Substitutions in an Antibody Fv Directed Against PqqD

The target was the bacterial pyrroloquinoline quinone biosynthesis protein PqqD: MLNKKLKLSPSVLKRFEPSVGYCFYNARNKACINTDYTSGTIVAALDGTLSVKEVLDILLENNKDVSSETLKEKLVNIFETLLKEEFLDEID

The starting Fv, numbered sequentially along each chain, was: VH: QVQLKESGPDLVQPSQTLSLTCTVSGFSVTSNSVHWVRQPPGKGLEWVGTLRVDGSPYYNSALKSRLSISRDTSKNQVFLKLSSLETEDTAMYYCTRLEVPFLFVAYFDYWGQGTSVTVSS VL: DIQMTQTTSSLSASLGDRVTFSCRASQDIDDDLNWYQQKPDGTVKLLIFYAHVLESGVPSRFSGSGSGTDYSLTIANLEQEDFATYFCQQDYNYPWTFGSGTKLEIK

The two are predicted to dock like this:
Amino acid sequence: MLNKKLKLSPSVLKRFEPSVGYCFYNARNKACINTDYTSGTIVAALDGTLSVKEVLDILLENNKDVSSETLKEKLVNIFETLLKEEFLDEID
Amino acid sequence: QVQLKESGPDLVQPSQTLSLTCTVSGFSVTSNSVHWVRQPPGKGLEWVGTLRVDGSPYYNSALKSRLSISRDTSKNQVFLKLSSLETEDTAMYYCTRLEVPFLFVAYFDYWGQGTSVTVSS
Amino acid sequence: DIQMTQTTSSLSASLGDRVTFSCRASQDIDDDLNWYQQKPDGTVKLLIFYAHVLESGVPSRFSGSGSGTDYSLTIANLEQEDFATYFCQQDYNYPWTFGSGTKLEIK
């Protein structure tokens, strides 16, 4: 996972909903997910330029009292789910 | 329907290796990580460790030197091996599913029934 | 490691009562606090996550509150199935740790 570069799928529409956070709709499979503001901001910004490791390093810099192993656990789980639901594409 | 079920021996001797199996249905062990948690008699719960969805392990430091967690993705099973058993390893052992809906939120939403393990000579 | 303290080991209450369980973390855990129910047969069920969010299928008589280091679980209008052990767990930092539990017994 950490070596992968991820991009929000071009089939995904995103909207910010003030009472919820982000809503993502995948036109390819008609799936919809809602995220909190922080998670949605990260996902919406994925454009294939950063590896998962680089995203983790940025998050660790902004969350210094959270251990790398804790944040890695949470990040890998979310990204694996979004890959399997086709909200994210892997860039080789 | 999500289910987890622990299986293995209920009585083992000190210095032996404990081998437990968590059999999972309703989700893939490559989609959600499975964690092991144990409870000694009359005591609280202790997080043991996990095999992450990408296959990398992470263990409680107190057990790390004796612990191995692995999986068989084709059978949708997770395995725990704990070597050099001591009587203090007597506990109820659970496998449980981690759910992470948001980046900073994680919880164990489904648990196995637990399997009781006694370490005694 | 983050210690989770449930100072009360047991509570006695009657059907229909309101009870509150307390949980204290050794540091601020930013609402990364989950509540579980353990029945006498050993089965474990998630009740509340993120300090206050009720898990799907859990009755509305359960609620969570608190912040920082101090958290509470409340059960209103106790029913027979609610007599169990309740424990908290933090997911803020590894190793994830649990409180020792508070057993709810029928009076």

All structures and binding effects described here came from computational prediction, not from experiment.

The first design combined VH p.Leu103Gly/VL p.Asp32Leu. In CDR-H3, VH Leu103 had packed against target Leu59, Leu71, Leu75 and Ile78, its backbone hydrogen-bonding to Ser39, while VL Asp32 had formed a salt bridge with target Lys74. The pair was predicted to impair binding severely. No reliable complex emerged, perhaps because glycine left the hydrophobic patch uncovered.

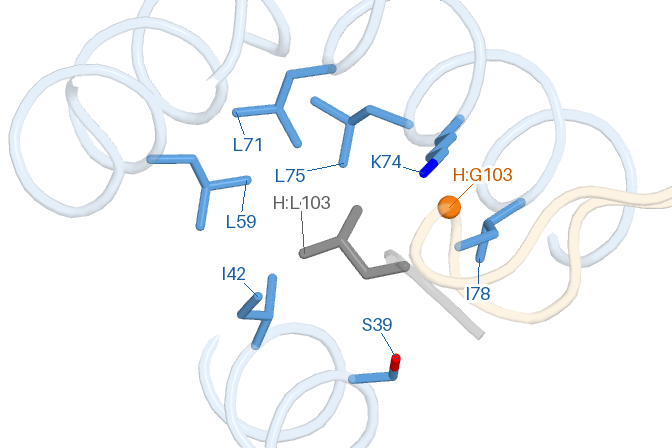
VH p.Leu103Gly overlaid on the earlier pose near target Leu59, Leu71, Leu75 and Ile78, with the old side chain gray, the new one orange and target residues blue. In every panel, a dashed line is a polar contact in that particular model; the text follows the consensus of the predictions, so the two can differ.

The next design carried VH p.Phe102Tyr/VL p.Asn93Ser. VH Phe102 had rested on target Thr35 and Asp36, and VL Asn93, in CDR-L3, had touched target Val66 and hydrogen-bonded to the backbone of Asp65 and Ser67. The change was predicted to be strongly deleterious. The Fv could not be placed with confidence; the shorter serine may have failed to reach that target loop.

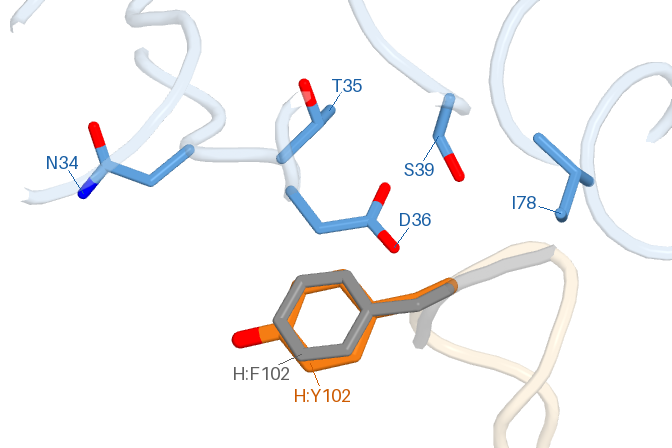
VH p.Phe102Tyr beside target Thr35 and Asp36.

In VH p.Thr50Gly/VL p.Tyr94Ser, both side chains became smaller. VH Thr50 had only grazed target Glu73, whereas VL Tyr94 had packed against target Glu69, Thr70 and Glu73, hydrogen-bonding to Glu73 and, through its backbone, to Thr70. This was predicted to destabilize the complex greatly. The binding mode became uncertain, possibly because serine covered too little of the helix bearing those residues.

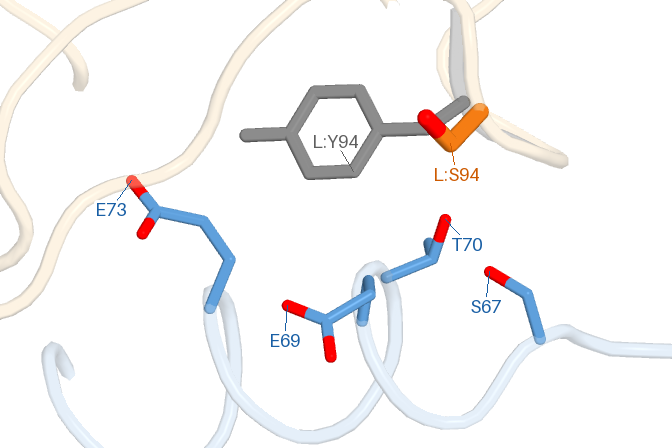
VL p.Tyr94Ser beside target Glu69, Thr70 and Glu73.

Longer side chains were introduced by VH p.Ser56Lys/p.Ala106Met. VH Ser56 had made marginal contact with target Lys72, and VH Ala106 had lain against target Lys74. Binding was predicted to be much impaired. No dependable arrangement was found, but the new lysine could have repelled Lys72, or methionine could have crowded Lys74.

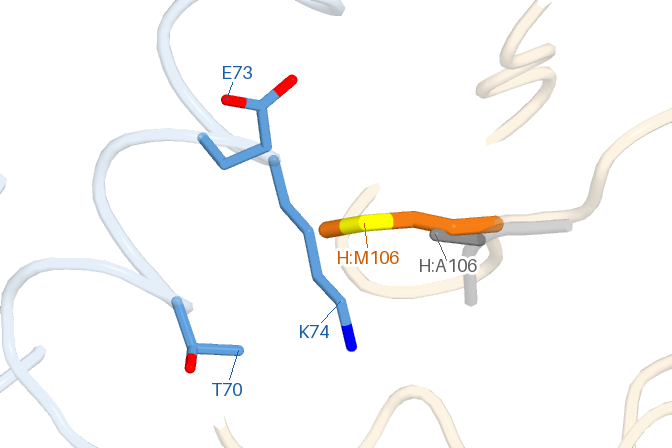
VH p.Ala106Met overlaid on the earlier pose near target Thr70, Glu73 and Lys74.

The design VH p.His35Arg/VL p.Tyr94Gly replaced residues that had both hydrogen-bonded to target Glu73. It was predicted to be highly deleterious, and the starting Fv remained the running best. The model gave no trustworthy complex. Although arginine complements glutamate in charge, it may have been too long here, and glycine offered nothing to replace the tyrosine's packing.

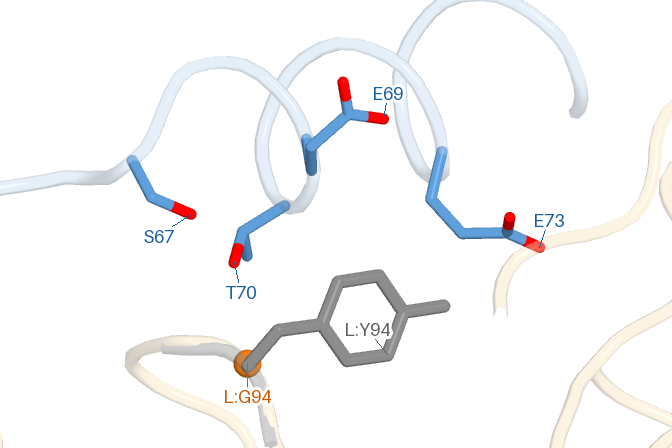
VL p.Tyr94Gly overlaid on the earlier pose near target Glu69, Thr70 and Glu73.

Next came VH p.Arg52Ser/p.Phe102Tyr. In CDR-H2, VH Arg52 had formed salt bridges with target Glu69 and Glu73 but had also pressed against the like-charged Lys72; VH Phe102 had contacted target Thr35 and Asp36. The design was predicted to improve binding and became the running best. VH Ser52 hydrogen-bonded to Glu73, and VH Tyr102 kept the phenylalanine's contacts. Target Lys72 gained a salt bridge with VH Asp54 and a hydrogen bond with VH Ser56, although hydrogen bonds from VH Ser31 to target Lys84 and VL Tyr94 to Glu73 disappeared. Removing arginine probably freed Lys72 for better partners. The tolerance of Tyr102 here also cast suspicion on VL Ser93 in the earlier pairing.

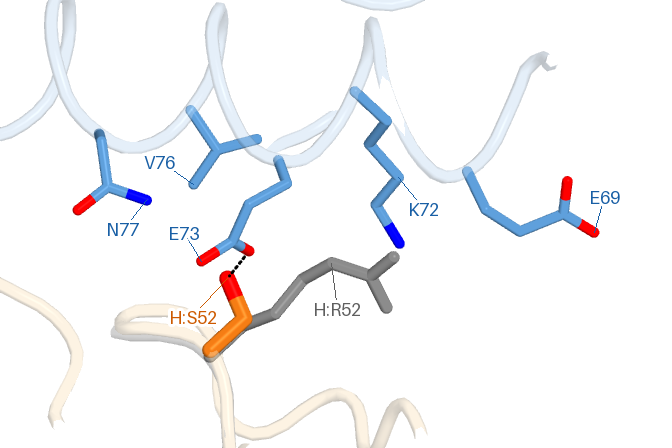
VH p.Arg52Ser beside target Glu69, Lys72 and Glu73.

On this background, VH p.Asp54Pro/p.Tyr102Lys replaced the aspartate paired with target Lys72 and the ring lying on target Thr35 and Asp36. The substitutions were predicted to destabilize the complex. VH Pro54 packed against target Val76, and VH Lys102 touched only Asp36. VH Val100 gained contact with target Ile78, but VH His35 and Ser52 lost their hydrogen bonds to target Glu73. The weakened polar network and loss of the ring were both plausible causes.

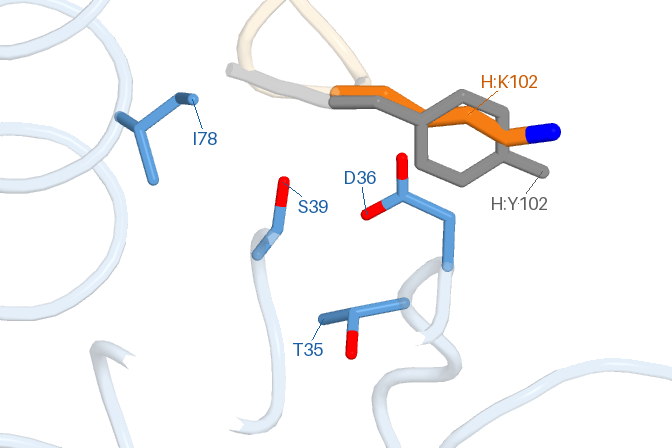
VH p.Tyr102Lys beside target Thr35 and Asp36.

Another design introduced VH p.Val53His/VL p.Tyr92Gln. VH Val53 had sat against target Val76, Asn77 and Glu80, while VL Tyr92 had covered target Asp65 and Val66 and hydrogen-bonded to Asp65. A large impairment of binding was predicted. The complex was too uncertain to interpret, though each substitution put a more polar group beside a target valine.

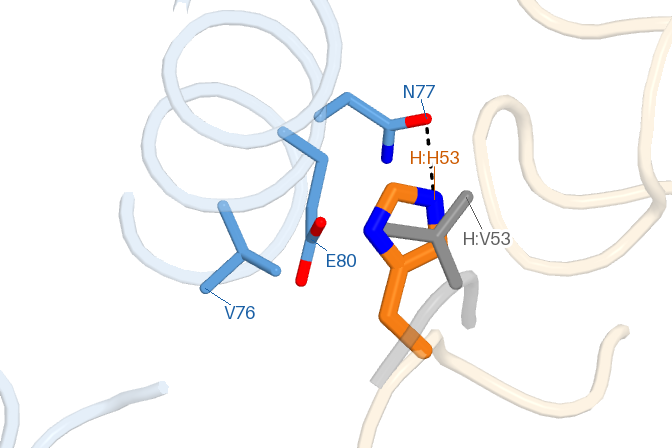
VH p.Val53His beside target Val76, Asn77 and Glu80.

The pair VH p.Thr30Val/p.Leu103Ala followed. In the running best, VH Thr30 had merely brushed target Glu80, whereas VH Leu103 had packed against target Ser39, Ile42 and Leu75. The result was predicted to be strongly deleterious. No credible binding mode remained; like glycine, alanine was probably too small for the hydrophobic patch.

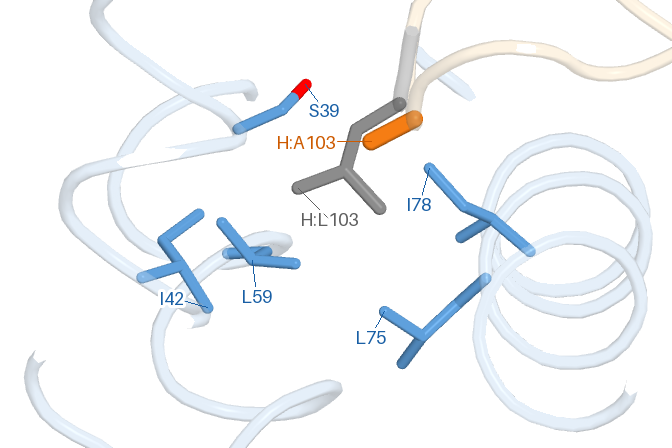
VH p.Leu103Ala overlaid on the earlier pose near target Ser39, Ile42 and Leu75.

The same leucine was changed in VH p.Asn32Tyr/p.Leu103Ile, together with a CDR-H1 asparagine that had lightly touched target Asn77. This combination was predicted to stabilize the complex and became the running best. VH Ile103 kept the leucine's packing and backbone hydrogen bond to target Ser39, and also reached Ile78. VH Tyr32 only skimmed target Asn77 and Thr81. Elsewhere, VH Val100 packed against Ile78 and VL Asp91 against target Lys74. The branched isoleucine may have fitted the patch better, although its effect was not isolated.

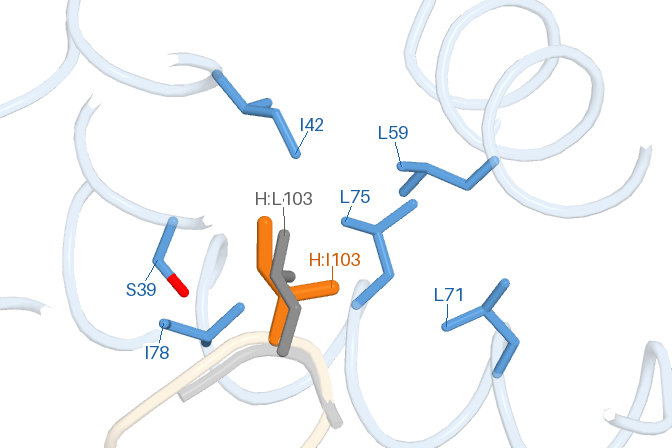
VH p.Leu103Ile beside target Ser39, Ile42, Leu75 and Ile78.

The light chain then received VL p.His52Tyr/p.Tyr94Leu. VL His52, in CDR-L2, had made no persistent target contact, and VL Tyr94 had still packed against target Glu69, Thr70 and Glu73. The pair was predicted to be beneficial and was carried forward. VL Tyr52 stayed clear of the target, while VL Leu94 retained contact with Glu69 and Thr70, including the backbone hydrogen bond. VH Tyr58 lost a hydrogen bond to target Lys72 but packed against Glu73, and VH Ser31 regained its bond to target Lys84. Leucine apparently supplied enough bulk, unlike serine or glycine, and may have left room for Tyr58.

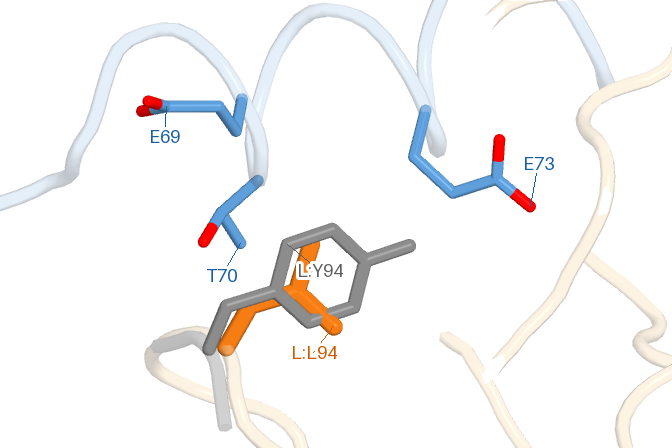
VL p.Tyr94Leu beside target Glu69, Thr70 and Glu73.

In VL p.Asp32Asn/p.Leu94Ile, the residues replaced were the aspartate paired with target Lys74 and the leucine on target Glu69 and Thr70. The design was predicted to be neutral and was not retained. VL Ile94 reproduced the leucine's contacts, whereas VL Asn32 made only slight contact with Lys74. That salt bridge thus seemed dispensable, perhaps because VL Asp91 also paired with the lysine.

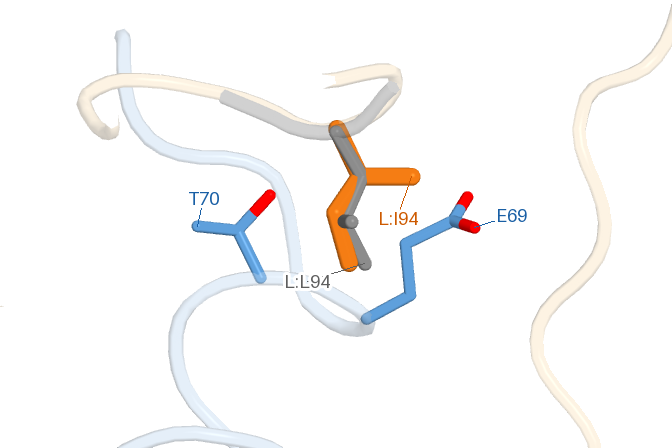
VL p.Leu94Ile beside target Glu69 and Thr70.

Starting residues returned in VH p.Ser52Arg/VL p.Leu94Tyr. VH Ser52 had hydrogen-bonded to target Glu73, and VL Leu94 had contacted target Glu69 and Thr70. Together the reversions were predicted to impair binding markedly. VH Arg52 formed a salt bridge with Glu73 and VL Tyr94 hydrogen-bonded to it, but arginine again approached target Lys72. VH Ser56 lost its bond to Lys72, and VH Tyr58 its packing on Glu73. Repulsion and crowding may have outweighed the restored bonds.

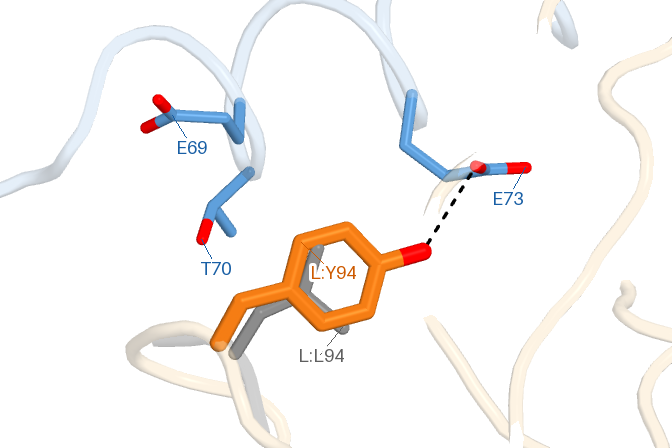
VL p.Leu94Tyr beside target Glu69, Thr70 and Glu73.

The design VH p.Ser33Leu/p.Ser56Asn exchanged small polar residues. VH Ser33 had hydrogen-bonded to target Glu73 and Asn77, and VH Ser56 to target Lys72. It was predicted to destabilize the complex severely. The Fv had no well-defined position; leucine lacks a hydroxyl for those bonds and may also have been too bulky.

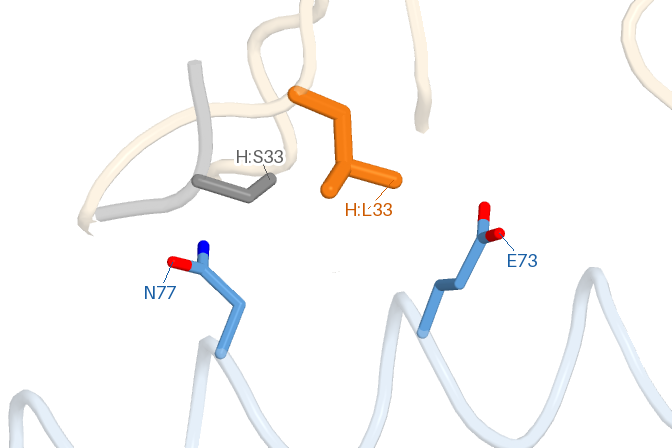
VH p.Ser33Leu beside target Glu73 and Asn77.

In VH p.Asp54Thr/p.Phe104Glu, the aspartate had engaged target Lys72 and Val76, while the phenylalanine had packed against target Asn63 and Leu71, with a backbone hydrogen bond to Lys74. The effect was predicted to be very deleterious. No reliable structure resulted. Threonine could not preserve the salt bridge, and a carboxylate beside Leu71 was probably costly.

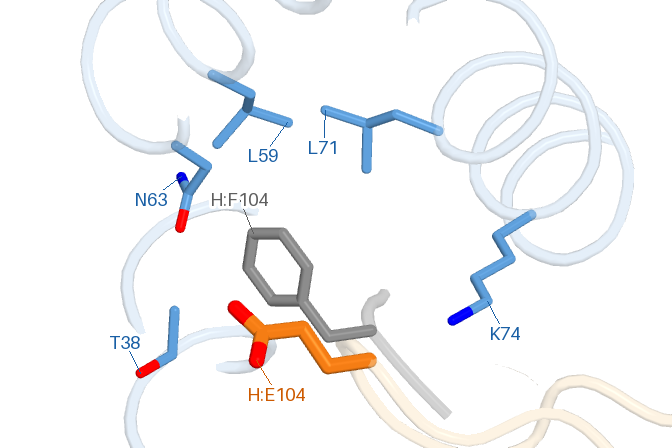
VH p.Phe104Glu overlaid on the earlier pose near target Asn63, Leu71 and Lys74.

The combination VH p.Ser52Arg/p.Val100Ile replaced the serine bonded to target Glu73 and a valine nestled against target Lys74, Asn77 and Ile78. Binding was predicted to be greatly impaired. VH Ile100 lost contact with Ile78. VH Arg52 regained salt bridges with target Glu69 and Glu73 but lay near Lys72, which lost its bonds to VH Asp54 and Ser56. Recurring with a different partner substitution, the disturbance at Lys72 strengthened the case against arginine.

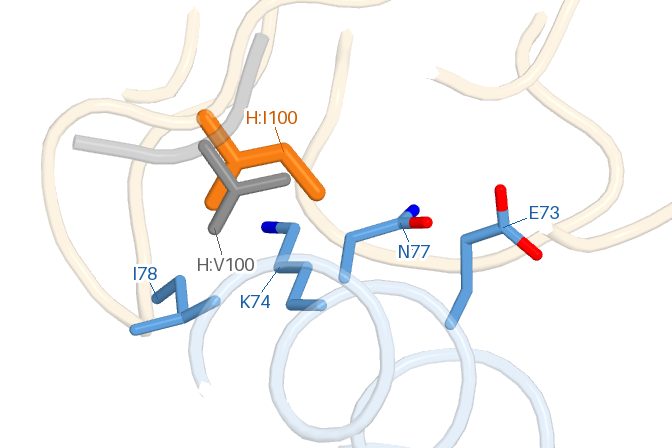
VH p.Val100Ile beside target Lys74, Asn77 and Ile78.

The design VH p.Pro57Glu/p.Glu99Lys altered CDR-H2 and CDR-H3 residues that had made no lasting contact with the target. It was predicted to improve binding and became the running best. Neither new residue contacted the target consistently, so the contacts did not explain the gain.

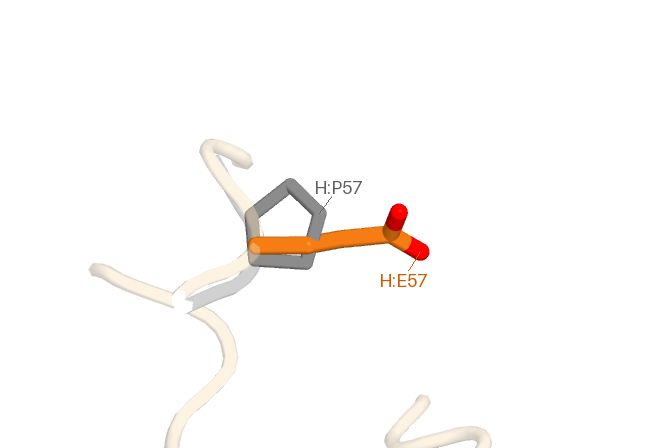
VH p.Pro57Glu, with no target residue close enough to be drawn.

That design was the best overall, with a confidently modelled interface and far better predicted binding than the starting Fv. It carried VH p.Asn32Tyr/p.Arg52Ser/p.Pro57Glu/p.Glu99Lys/p.Phe102Tyr/p.Leu103Ile and VL p.His52Tyr/p.Tyr94Leu.

Its sequence was: VH: QVQLKESGPDLVQPSQTLSLTCTVSGFSVTSYSVHWVRQPPGKGLEWVGTLSVDGSEYYNSALKSRLSISRDTSKNQVFLKLSSLETEDTAMYYCTRLKVPYIFVAYFDYWGQGTSVTVSS VL: DIQMTQTTSSLSASLGDRVTFSCRASQDIDDDLNWYQQKPDGTVKLLIFYAYVLESGVPSRFSGSGSGTDYSLTIANLEQEDFATYFCQQDYNLPWTFGSGTKLEIK

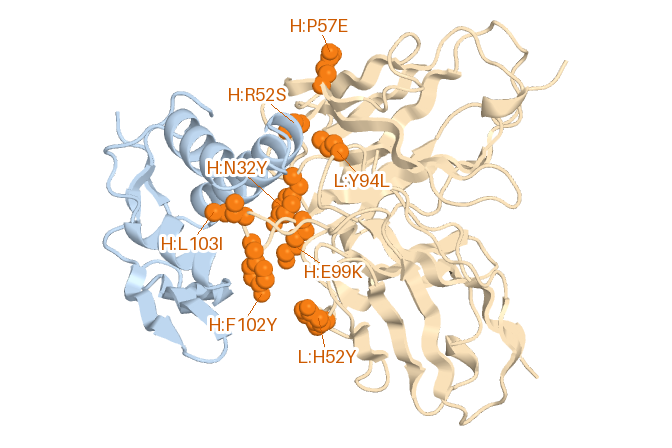
The final complex, with the target pale blue, the binder pale orange and side chains differing from the start as orange spheres.

Since substitutions came in pairs, individual preferences remained inferences. The predictions favored hydrophobic CDR-H3 residues: isoleucine or leucine at VH 103 against target Ile42, Leu75 and Ile78, valine at VH 100, phenylalanine at VH 104 against target Leu71, and an aromatic ring at VH 102 over target Thr35 and Asp36. On the polar helical face, they favored VH Ser33, His35 and Ser52 as compact partners for target Glu73, and VH Asp54 and Ser56 for target Lys72. Target Lys74 suited a nearby carboxylate and the small VH Ala106. In the light chain, the models favored leucine or isoleucine at VL 94 against target Thr70, with VL Tyr92 and Asn93 along the target loop from Asp65 to Ser67. They argued against positive charge near Lys72, very small residues at VH 103 or VL 94, charge at VH 104, and bulky replacements around Glu73.